Shaping a minibinder against a YdhG-like protein

A tyrosine on a loop of the target offers a binder both an aromatic ring to lean on and a hydroxyl for hydrogen bonding. The target is a YdhG-like domain-containing protein from the Patescibacteria group, and its partner here is a helical minibinder of 90 residues. All structures and outcomes below are model predictions, untested by experiment.

Target sequence: MKTYKDINEYIKAIPKEFSPKVKEMREISKKLVPRGVESIKYGMPTIELNGKNFIHFASMKGHLGFYPAPSGIKAVEEELKKKGISFSKGCIRFPYDKPLPVPLITKVIKFRLKEEKSK

Starting binder: EEEEEIEKEDIKELIFEILTLIDGFEKGNQKFIIEIMRFLHQIADYIDFFSSKGIRKFYKILEKLYDRVMREVKSEKKKKKRKKKKKDKK

Predicted structure:
């Protein structure tokens, strides 16, 4: 599995048509998790919080993959189904040809932030 | 059998899902976690050489691994919840 020095190097290495969504997710993450630390884990852009991996995202062939932990996905599962957004147990899939659903992403990240506070 | 739409990209995505599940595992054998990560990274590196039949078989193996890791994460979450309740009462 290929790895990168940081998210900037990752963005330079992926196809240019995929980079806007990665950049957008990065900016959303920085805004919502201002104390988060950027890194690369498992070859993926990662936000760390309190010394632990918090969220990941990655450019896939047909979508941007968002990995907010299964609990974060469970928290918005009904909205995902209602809006027809593809997901699995551990990944929410955002097609490149549609805007990122910022309100939904915000709900997921806020749920995960609340979950981390209660630890 | 899994569906015929199982592509190499689906394998890579399931590998990422398993790796990110390990993020939430705070206890357990660190050697075991490292071995799982190495195994999954090796699979991701060689996936382009797999036949369609091999892809389906490997996807099933990874699904079983996912379920095992999920059970451990749920067990850790349950232990944390009980410890928190006990701490809050005292």
């Amino acid at each position: 599995m290929k790895t990168y020095k940081d998210i900037n190097e990752y963005i330079k290495a992926i196809p240019k048509e995929f980079s806007p969504k990665v950049k957008e997710m990065r900016e959303i993450s920085k805004k919502l998790v201002p104390r988060g630390v950027e890194s690369i884990k498992y070859g993926m852009p990662t936000i760390e919080l309190n010394g632990k991996n918090f969220i990941h995202f990655a450019s896939m062939k047909g979508h941007l993959g968002f990995y907010p932990a299964p609990s974060g996905i469970k928290a918005v599962e009904e909205e995902l189904k209602k809006k027809g957004i593809s997901f699995s147990k551990g990944c929410i899939r955002f097609p490149y040809d549609k805007p990122l659903p910022v309100p939904l992403i915000t709900k997921v990240i806020k749920f995960r932030l609340k979950e981390e506070k209660s630890k | 059998e899994e569906e015929e739409e199982i592509e190499k990209e689906d394998i890579k995505e399931l590998i990422f899902e398993i790796l990110t599940l390990i993020d939430g595992f705070e206890k357990g054998n660190q050697k075991f976690i490292i071995e799982i990560m190495r195994f999954l990274h090796q699979i991701a590196d060689y996936i382009d050489f797999f036949s369609s039949k091999g892809i389906r078989k490997f996807y099933k193996i990874l699904e079983k691994l996912y379920d095992r890791v999920m059970r451990e994460v749920k067990s850790e979450k349950k232990k944390k919840k009980r410890k928190k309740k006990k701490k809050d009462k005292k």

The binder's first helix supplies most of the starting interface. Its Leu19 and Asp23 meet that tyrosine, Tyr42, while its Phe16 rests against target Met44, Met60 and Tyr67. On the same helix, Glu9 reaches target Lys61, Glu13 pairs with target Arg93, and Glu17 and Thr20 flank target Tyr67. The second helix touches target Met1, and the third meets target Pro70 and Lys89. Each candidate makes one or more swaps in the parent, the best binder so far.

Carrying leucine in place of Val73, the binder is predicted to bind better than its parent. Neither side chain at this third-helix position holds a steady contact with the target. Elsewhere, binder Glu26 loses its salt bridge to target Lys52 and binder Met70 leaves target Pro70, so the contacts do not explain the gain. This candidate becomes the parent.

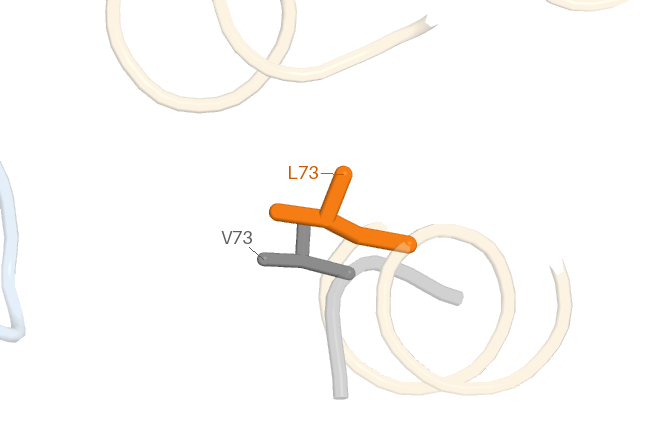
Leucine (orange) in place of Val73 (gray), with no target residue, blue in these close-ups, near enough to draw. In every panel, a dashed line is a polar contact in that particular model; the text counts only contacts that most of the models share.

The predicted outcome of leucine in place of Lys12, serine in place of Thr20 and threonine in place of Leu65 is a less stable complex. Binder position 12 lets go of target Met60. Serine, lacking threonine's methyl group, keeps target Tyr67 but loses His56, while position 65 on the third helix has no lasting contact either way. Thinner packing along the first helix may be responsible, and the parent stays.

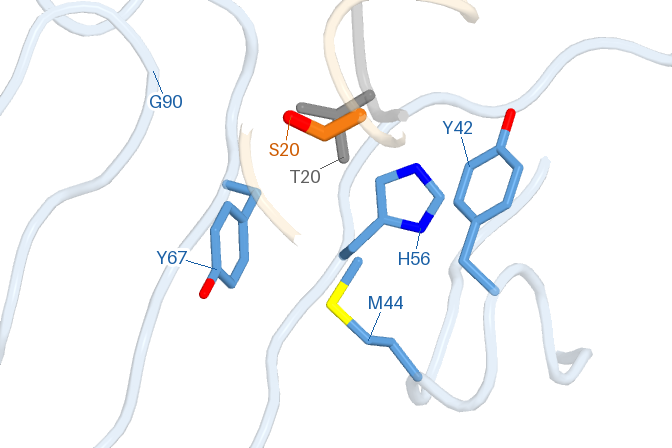
Serine in place of Thr20, among target Tyr42, Met44, His56, Tyr67 and Gly90.

For alanine in place of Glu9 and valine in place of Leu19, the computed binding verdict is strongly unfavorable. Alanine only grazes target Lys61 and cannot reproduce glutamate's hydrogen bond to its backbone. Valine still touches target Tyr42, but the binder's backbone bond to that residue and the packing against target Met1 are gone. Either swap could be costly, and neither is kept.

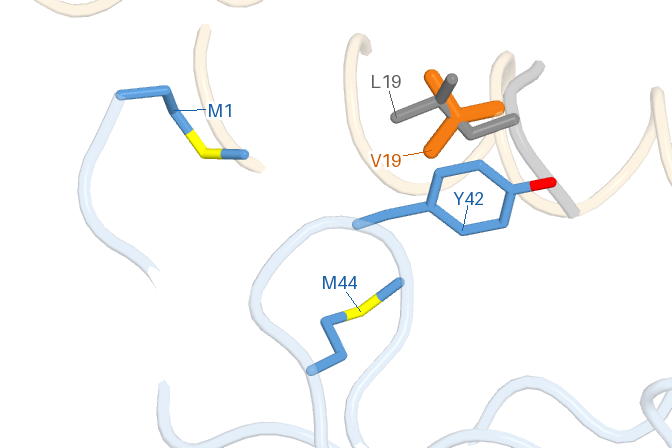
Valine in place of Leu19, beside target Met1, Tyr42 and Met44.

With tyrosine in place of Phe16, valine in place of Leu19 and serine in place of Thr20, predicted affinity roughly matches the parent's. The binder shifts on the target. Tyrosine keeps phenylalanine's partners and adds target Met1 and Ala58, valine lies against target Tyr42, Met44 and His56, and serine bonds to the backbone of target Ala69 and Gly90. Binder Glu13, however, loses its bond to target His63 and its packing on Cys91 and Arg93. Gains and losses appear to cancel, and the parent is retained.

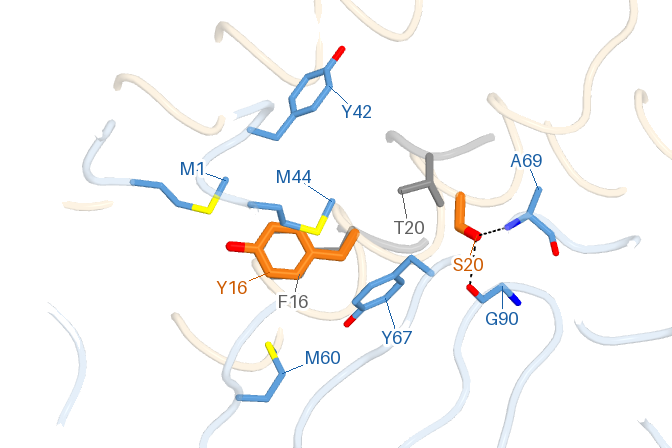
Tyrosine in place of Phe16 and serine in place of Thr20, with target residues including Met44, Met60, Tyr67, Ala69 and Gly90.

Carrying leucine in place of Tyr66, the binder is essentially unchanged in modelled binding. The third-helix tyrosine lies against target Lys89, a contact leucine does not maintain. Among other adjustments, binder Glu17 gains a bond to that lysine's backbone and binder Met70 returns to target Pro70, which may compensate. The swap is not adopted.

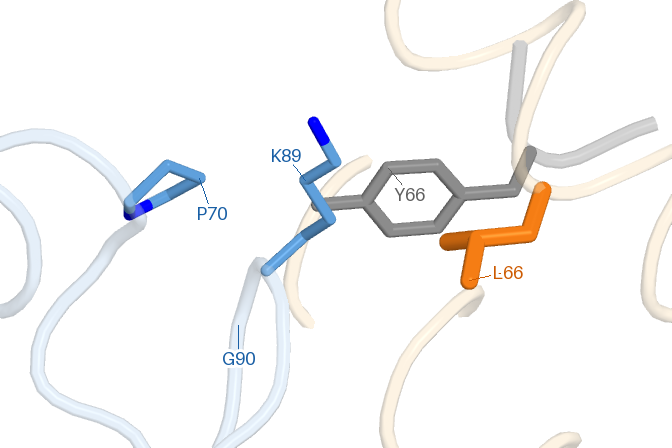
Leucine in place of Tyr66, near target Pro70, Lys89 and Gly90.

Phenylalanine in place of His41, together with serine in place of Met70, is predicted to stabilize the complex. On the second helix, phenylalanine touches target Met1 as histidine does, and its nonpolar ring may suit methionine better. Binder position 70 has no stable contact before or after. Packing around target Met1 and Tyr42 also reshuffles, with binder Ile34 and Arg38 joining in. The credit cannot be divided, and both swaps enter the parent.

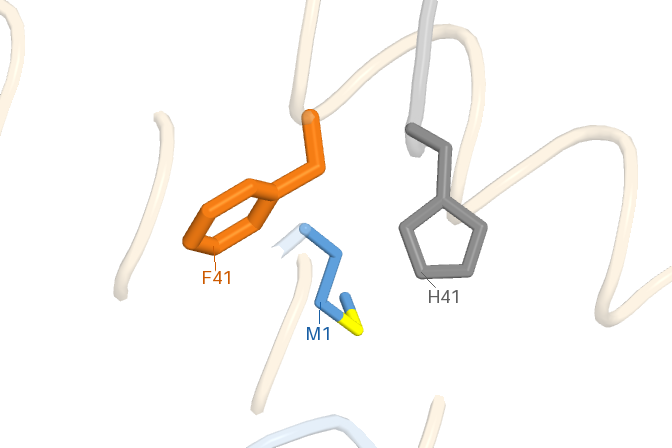
Phenylalanine in place of His41 beside target Met1, with the old binder laid onto the new pose.

Looking at tryptophan in place of Phe16, lysine in place of Met37 and asparagine in place of Tyr46, the predicted verdict is favorable. Tryptophan keeps target Met44, Met60 and Tyr67, adds Ala58, and hydrogen-bonds to the backbone of Tyr42. Its indole offers a broader surface and an NH donor that phenylalanine lacks, a plausible though unisolated source of the gain. On the second helix, Lys37 now leans on target Tyr42, while position 46 stays out of contact. Binder Leu19 gives up its backbone bond to target Tyr42. All three swaps carry forward.

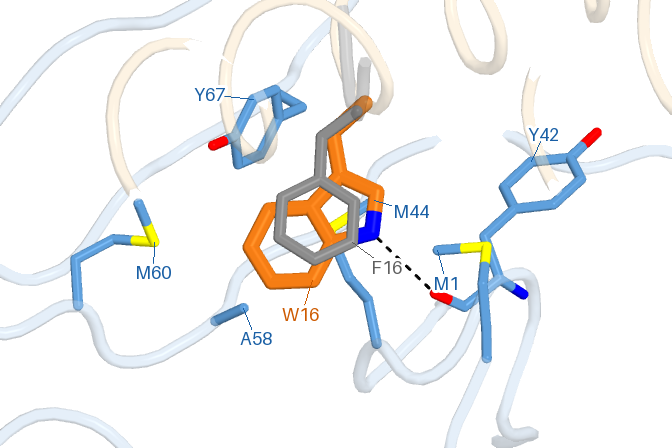
Tryptophan in place of Phe16, among target Met1, Tyr42, Met44, Ala58, Met60 and Tyr67.

With glutamine in place of Glu9, leucine in place of Ala44 and aspartate in place of Lys74, predicted affinity falls far below the parent's. Glutamine loses the packing on target Met60 and Lys61 and the bond to the latter's backbone, perhaps because a neutral amide is less attracted to this lysine-bearing loop. Binder position 44 still touches target Met1, and position 74 on the third helix remains unengaged. The parent stands.

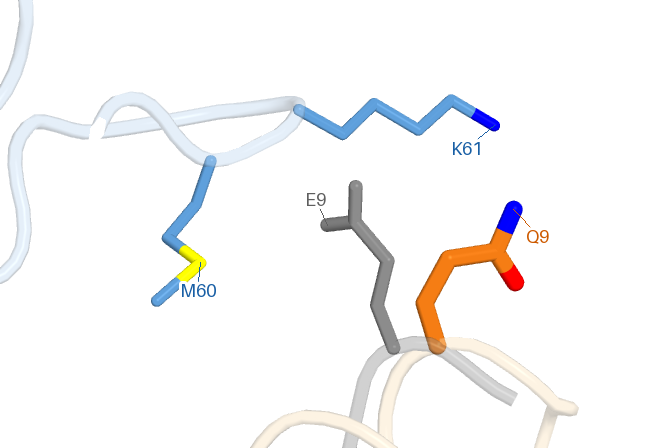
Glutamine in place of Glu9, by target Met60 and Lys61.

Carrying glutamine in place of Glu9, valine in place of Leu19 and glutamate in place of Asp23, the binder is severely impaired in predicted binding. In the parent, these positions hold target Met60 and Lys61 at one end of the first helix and Tyr42, Asn53 and His56 at the other. The candidate cannot be placed reliably on the target, so its contacts are unknown. It is set aside.

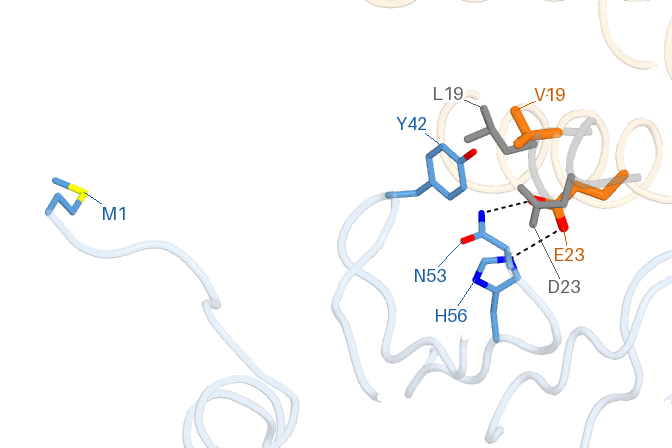
Glutamate in place of Asp23 and valine in place of Leu19, with target Met1, Tyr42, Asn53 and His56.

The computed outcome of glutamate in place of Asp23, leucine in place of Ala44 and aspartate in place of Lys74 is a destabilized complex. Glutamate preserves the hydrogen bonds to target Tyr42, Asn53 and His56, leucine stays on target Met1, and Asp74 finds no partner. Yet binder Glu17 and Thr20 lose target Tyr67, and binder Leu21 loses target Pro70. The larger side chains may nudge the first helix from its seat. None is kept.

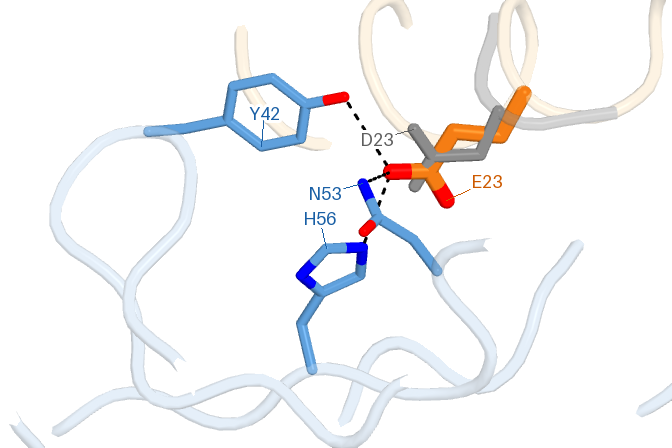
Glutamate in place of Asp23, facing target Tyr42, Asn53 and His56.

For tyrosine in place of Trp16, valine in place of Leu19 and leucine in place of Tyr66, the modelled verdict is unfavorable. Tyrosine picks up target Met1 but forfeits Ala58 and the bond to the Tyr42 backbone. Valine remains against target Tyr42, while leucine releases target Lys89. Losing the indole may contribute, although the swaps are not separated here. The parent is unchanged.

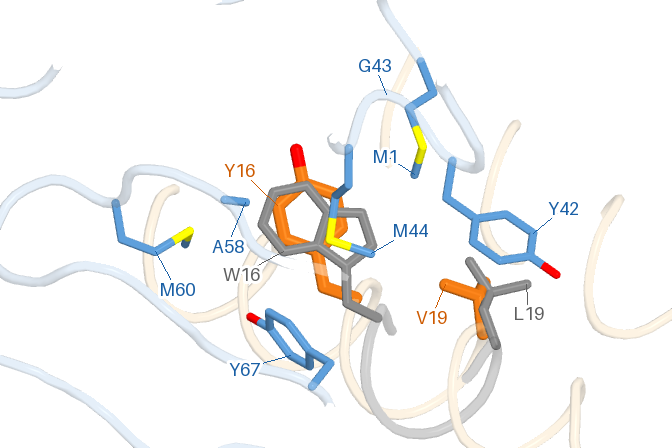
Tyrosine in place of Trp16 and valine in place of Leu19, with target residues including Met1, Tyr42, Met44, Ala58 and Tyr67.

With glutamine in place of Glu9 and valine in place of Leu19, expected affinity drops sharply. No dependable arrangement emerges, so the fate of the contacts with target Met60, Lys61 and Tyr42 cannot be read. Binder Asp23 is intact this time, showing that this pair suffices for a large predicted loss. Both swaps are dropped.

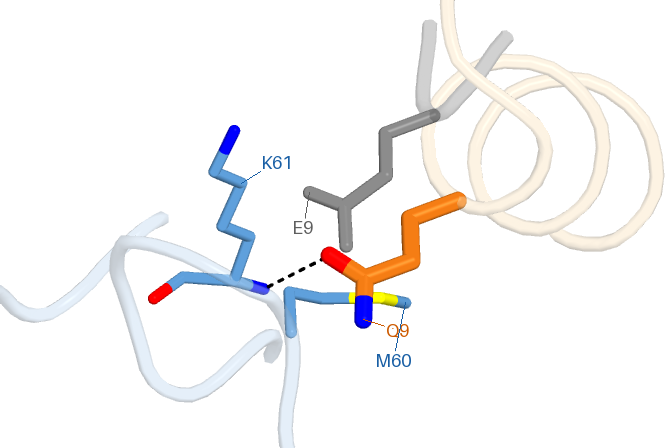
Glutamine in place of Glu9, shown with target Met60 and Lys61.

Carrying only serine in place of Thr20, the binder is greatly impaired in computed binding. Threonine nestles against target His56 and Tyr67, whereas serine merely brushes them and Met44. Binder Glu17 also loses its bond to the backbone of target Gly90. Threonine's methyl group seems to fill an important space in this pose; the earlier, shifted candidate may tolerate serine because it finds other partners. Threonine stays.

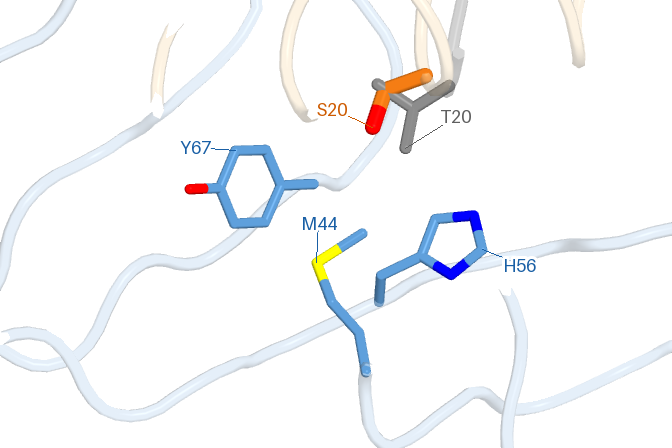
Serine in place of Thr20, next to target Met44, His56 and Tyr67.

Leucine in place of Lys12 is predicted to leave the complex about as stable as before. In this parent, neither residue engages the target consistently. That hints that the earlier loss involving Leu12 comes from its companion swaps, though the lysine does touch target Met60 in that older parent. The swap is not taken up.

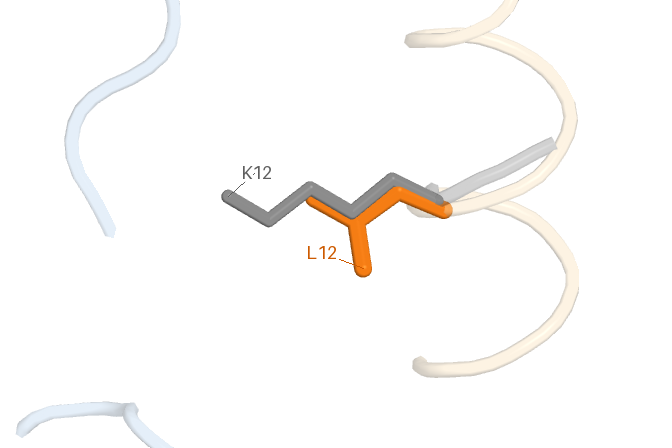
Leucine in place of Lys12, with no target residue close enough to show.

Looking at glutamate in place of Asp23 and leucine in place of Ala44, the predicted verdict is unfavorable. Again the bonds to target Tyr42, Asn53 and His56 survive, as does the contact with Met1, and again binder Glu17 and Thr20 come away from target Tyr67. The loss therefore does not require a swap at binder Lys74. Local contacts can apparently be preserved at the expense of packing farther along the helix. The parent remains.

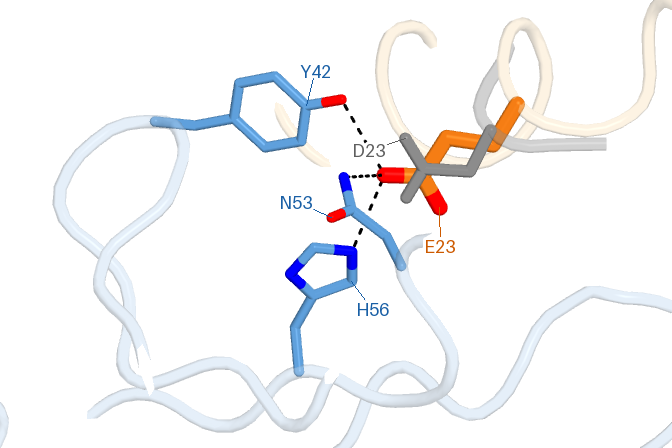
Glutamate in place of Asp23, alongside target Tyr42, Asn53 and His56.

With glutamine in place of Glu9 and leucine in place of Ala44, modelled affinity decreases. Here glutamine keeps target Met60 and the bond to the Lys61 backbone but no longer packs against that lysine, and leucine still meets target Met1. The missing charge, the added bulk or both could be at fault. The decline is milder than when Asp74 accompanies this pair, but the candidate is still passed over.

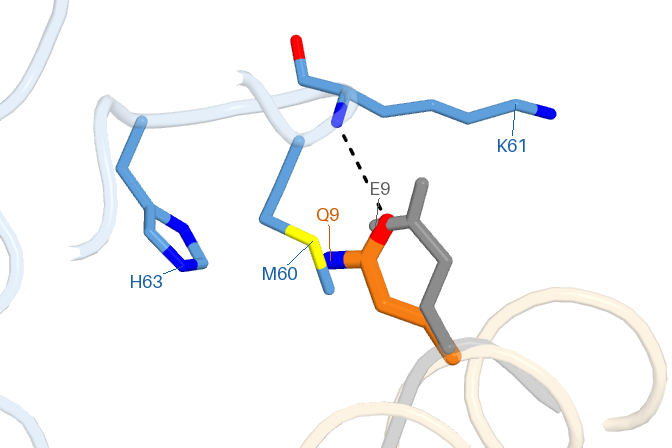
Glutamine in place of Glu9, near target Met60, Lys61 and His63.

Carrying glutamate in place of Lys78, the binder is about level with its parent in predicted binding. This third-helix position has no persistent target contact with either charge, which probably explains the indifference. Lysine is retained.

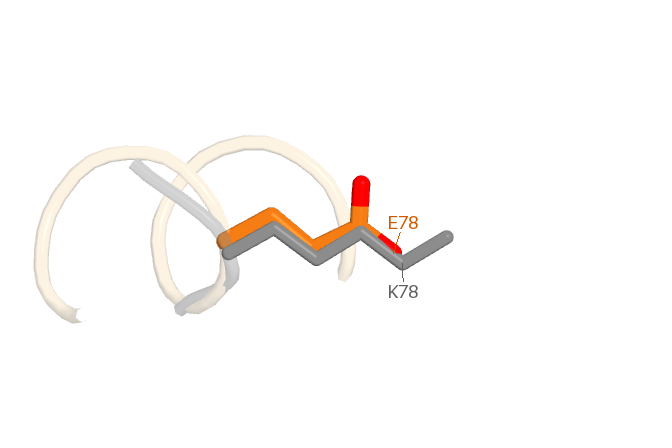
Glutamate in place of Lys78, with no target residue within drawing range.

The predicted outcome of valine in place of Leu19 alone is a strongly destabilized complex. Both side chains rest on target Tyr42, so the contacts do not account for the size of the loss. Valine is shorter, branches nearer the backbone and is less suited to a helix, any of which might matter. Its presence in the shifted, neutral candidate suggests that the cost depends on its surroundings. Leucine stays.

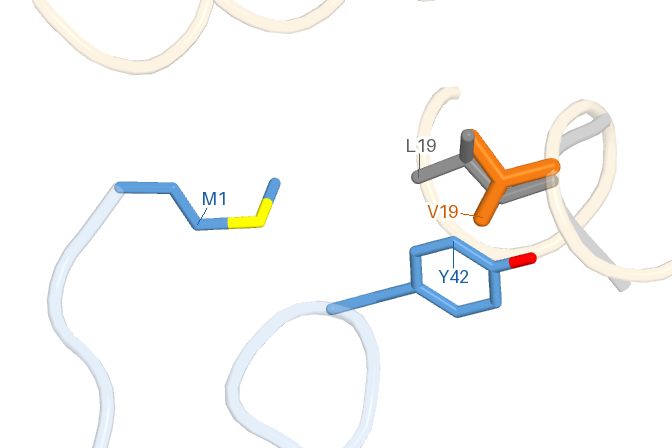
Valine in place of Leu19, beside target Met1 and Tyr42.

For glutamate in place of Lys83, the computed binding verdict is neutral. The position lies in the lysine-rich end of the third helix and makes no regular contact before or after, so the target probably senses little of the charge reversal. The parent is kept.

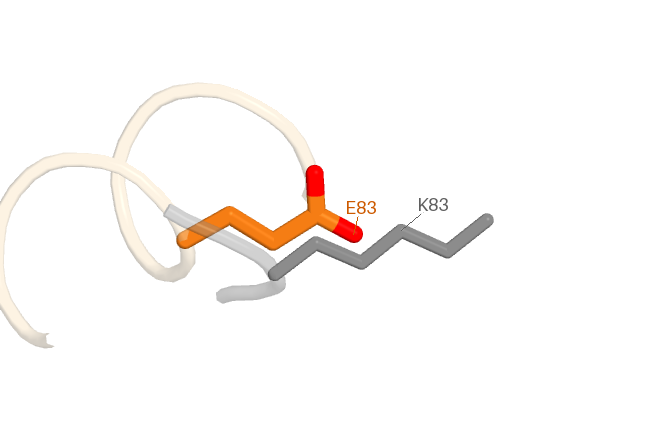
Glutamate in place of Lys83, with no target residue near enough to appear.

The best design overall carries Trp16, Lys37, Phe41, Asn46, Ser70 and Leu73. It is predicted to bind far better than the starting binder, and its interface is modelled with confidence.

Final binder: EEEEEIEKEDIKELIWEILTLIDGFEKGNQKFIIEIKRFLFQIADNIDFFSSKGIRKFYKILEKLYDRVSRELKSEKKKKKRKKKKKDKK

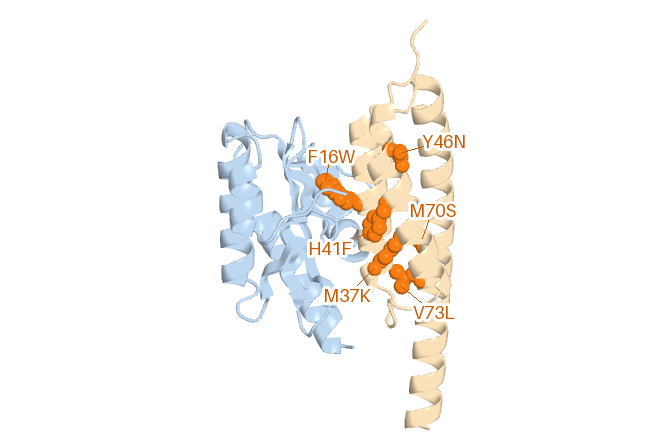
The whole final complex, with the target in pale blue, the binder in pale orange and the side chains that differ from the start as orange spheres.

Against this target, the predictions favor a first helix with a closely fitted center and acidic residues around it. At binder position 16 they favor a large aromatic side chain, with tryptophan covering target Met44, Ala58, Met60 and Tyr67 while bonding to the Tyr42 backbone. The clearest single-swap evidence supports binder Leu19 against target Tyr42, and binder Thr20 against target His56 and Tyr67.

Around that center, the favored binder keeps Glu9 for target Met60 and Lys61, and the short Asp23 for target Tyr42, Asn53 and His56, although both preferences rest on combined swaps. Binder Glu13 and Glu17, never varied, supply a salt bridge to target Arg93 and hydrogen bonds to target Ser88 and Gly90, respectively. On the second helix, the ring of Phe41 and the long side chain of Lys37 together cover target Met1 and Tyr42. Like Trp16, each arrives with other swaps and shares the credit.

The predictions argue against shortening binder Leu19 or Thr20 in this pose and, less firmly, against neutralizing Glu9, lengthening Asp23 or enlarging Ala44. Single swaps at binder positions 12, 66, 78 and 83 make little difference, while Leu73 helps for reasons the contacts do not reveal. At the center of the first helix, even the loss of one methyl group can bring a large drop in predicted binding.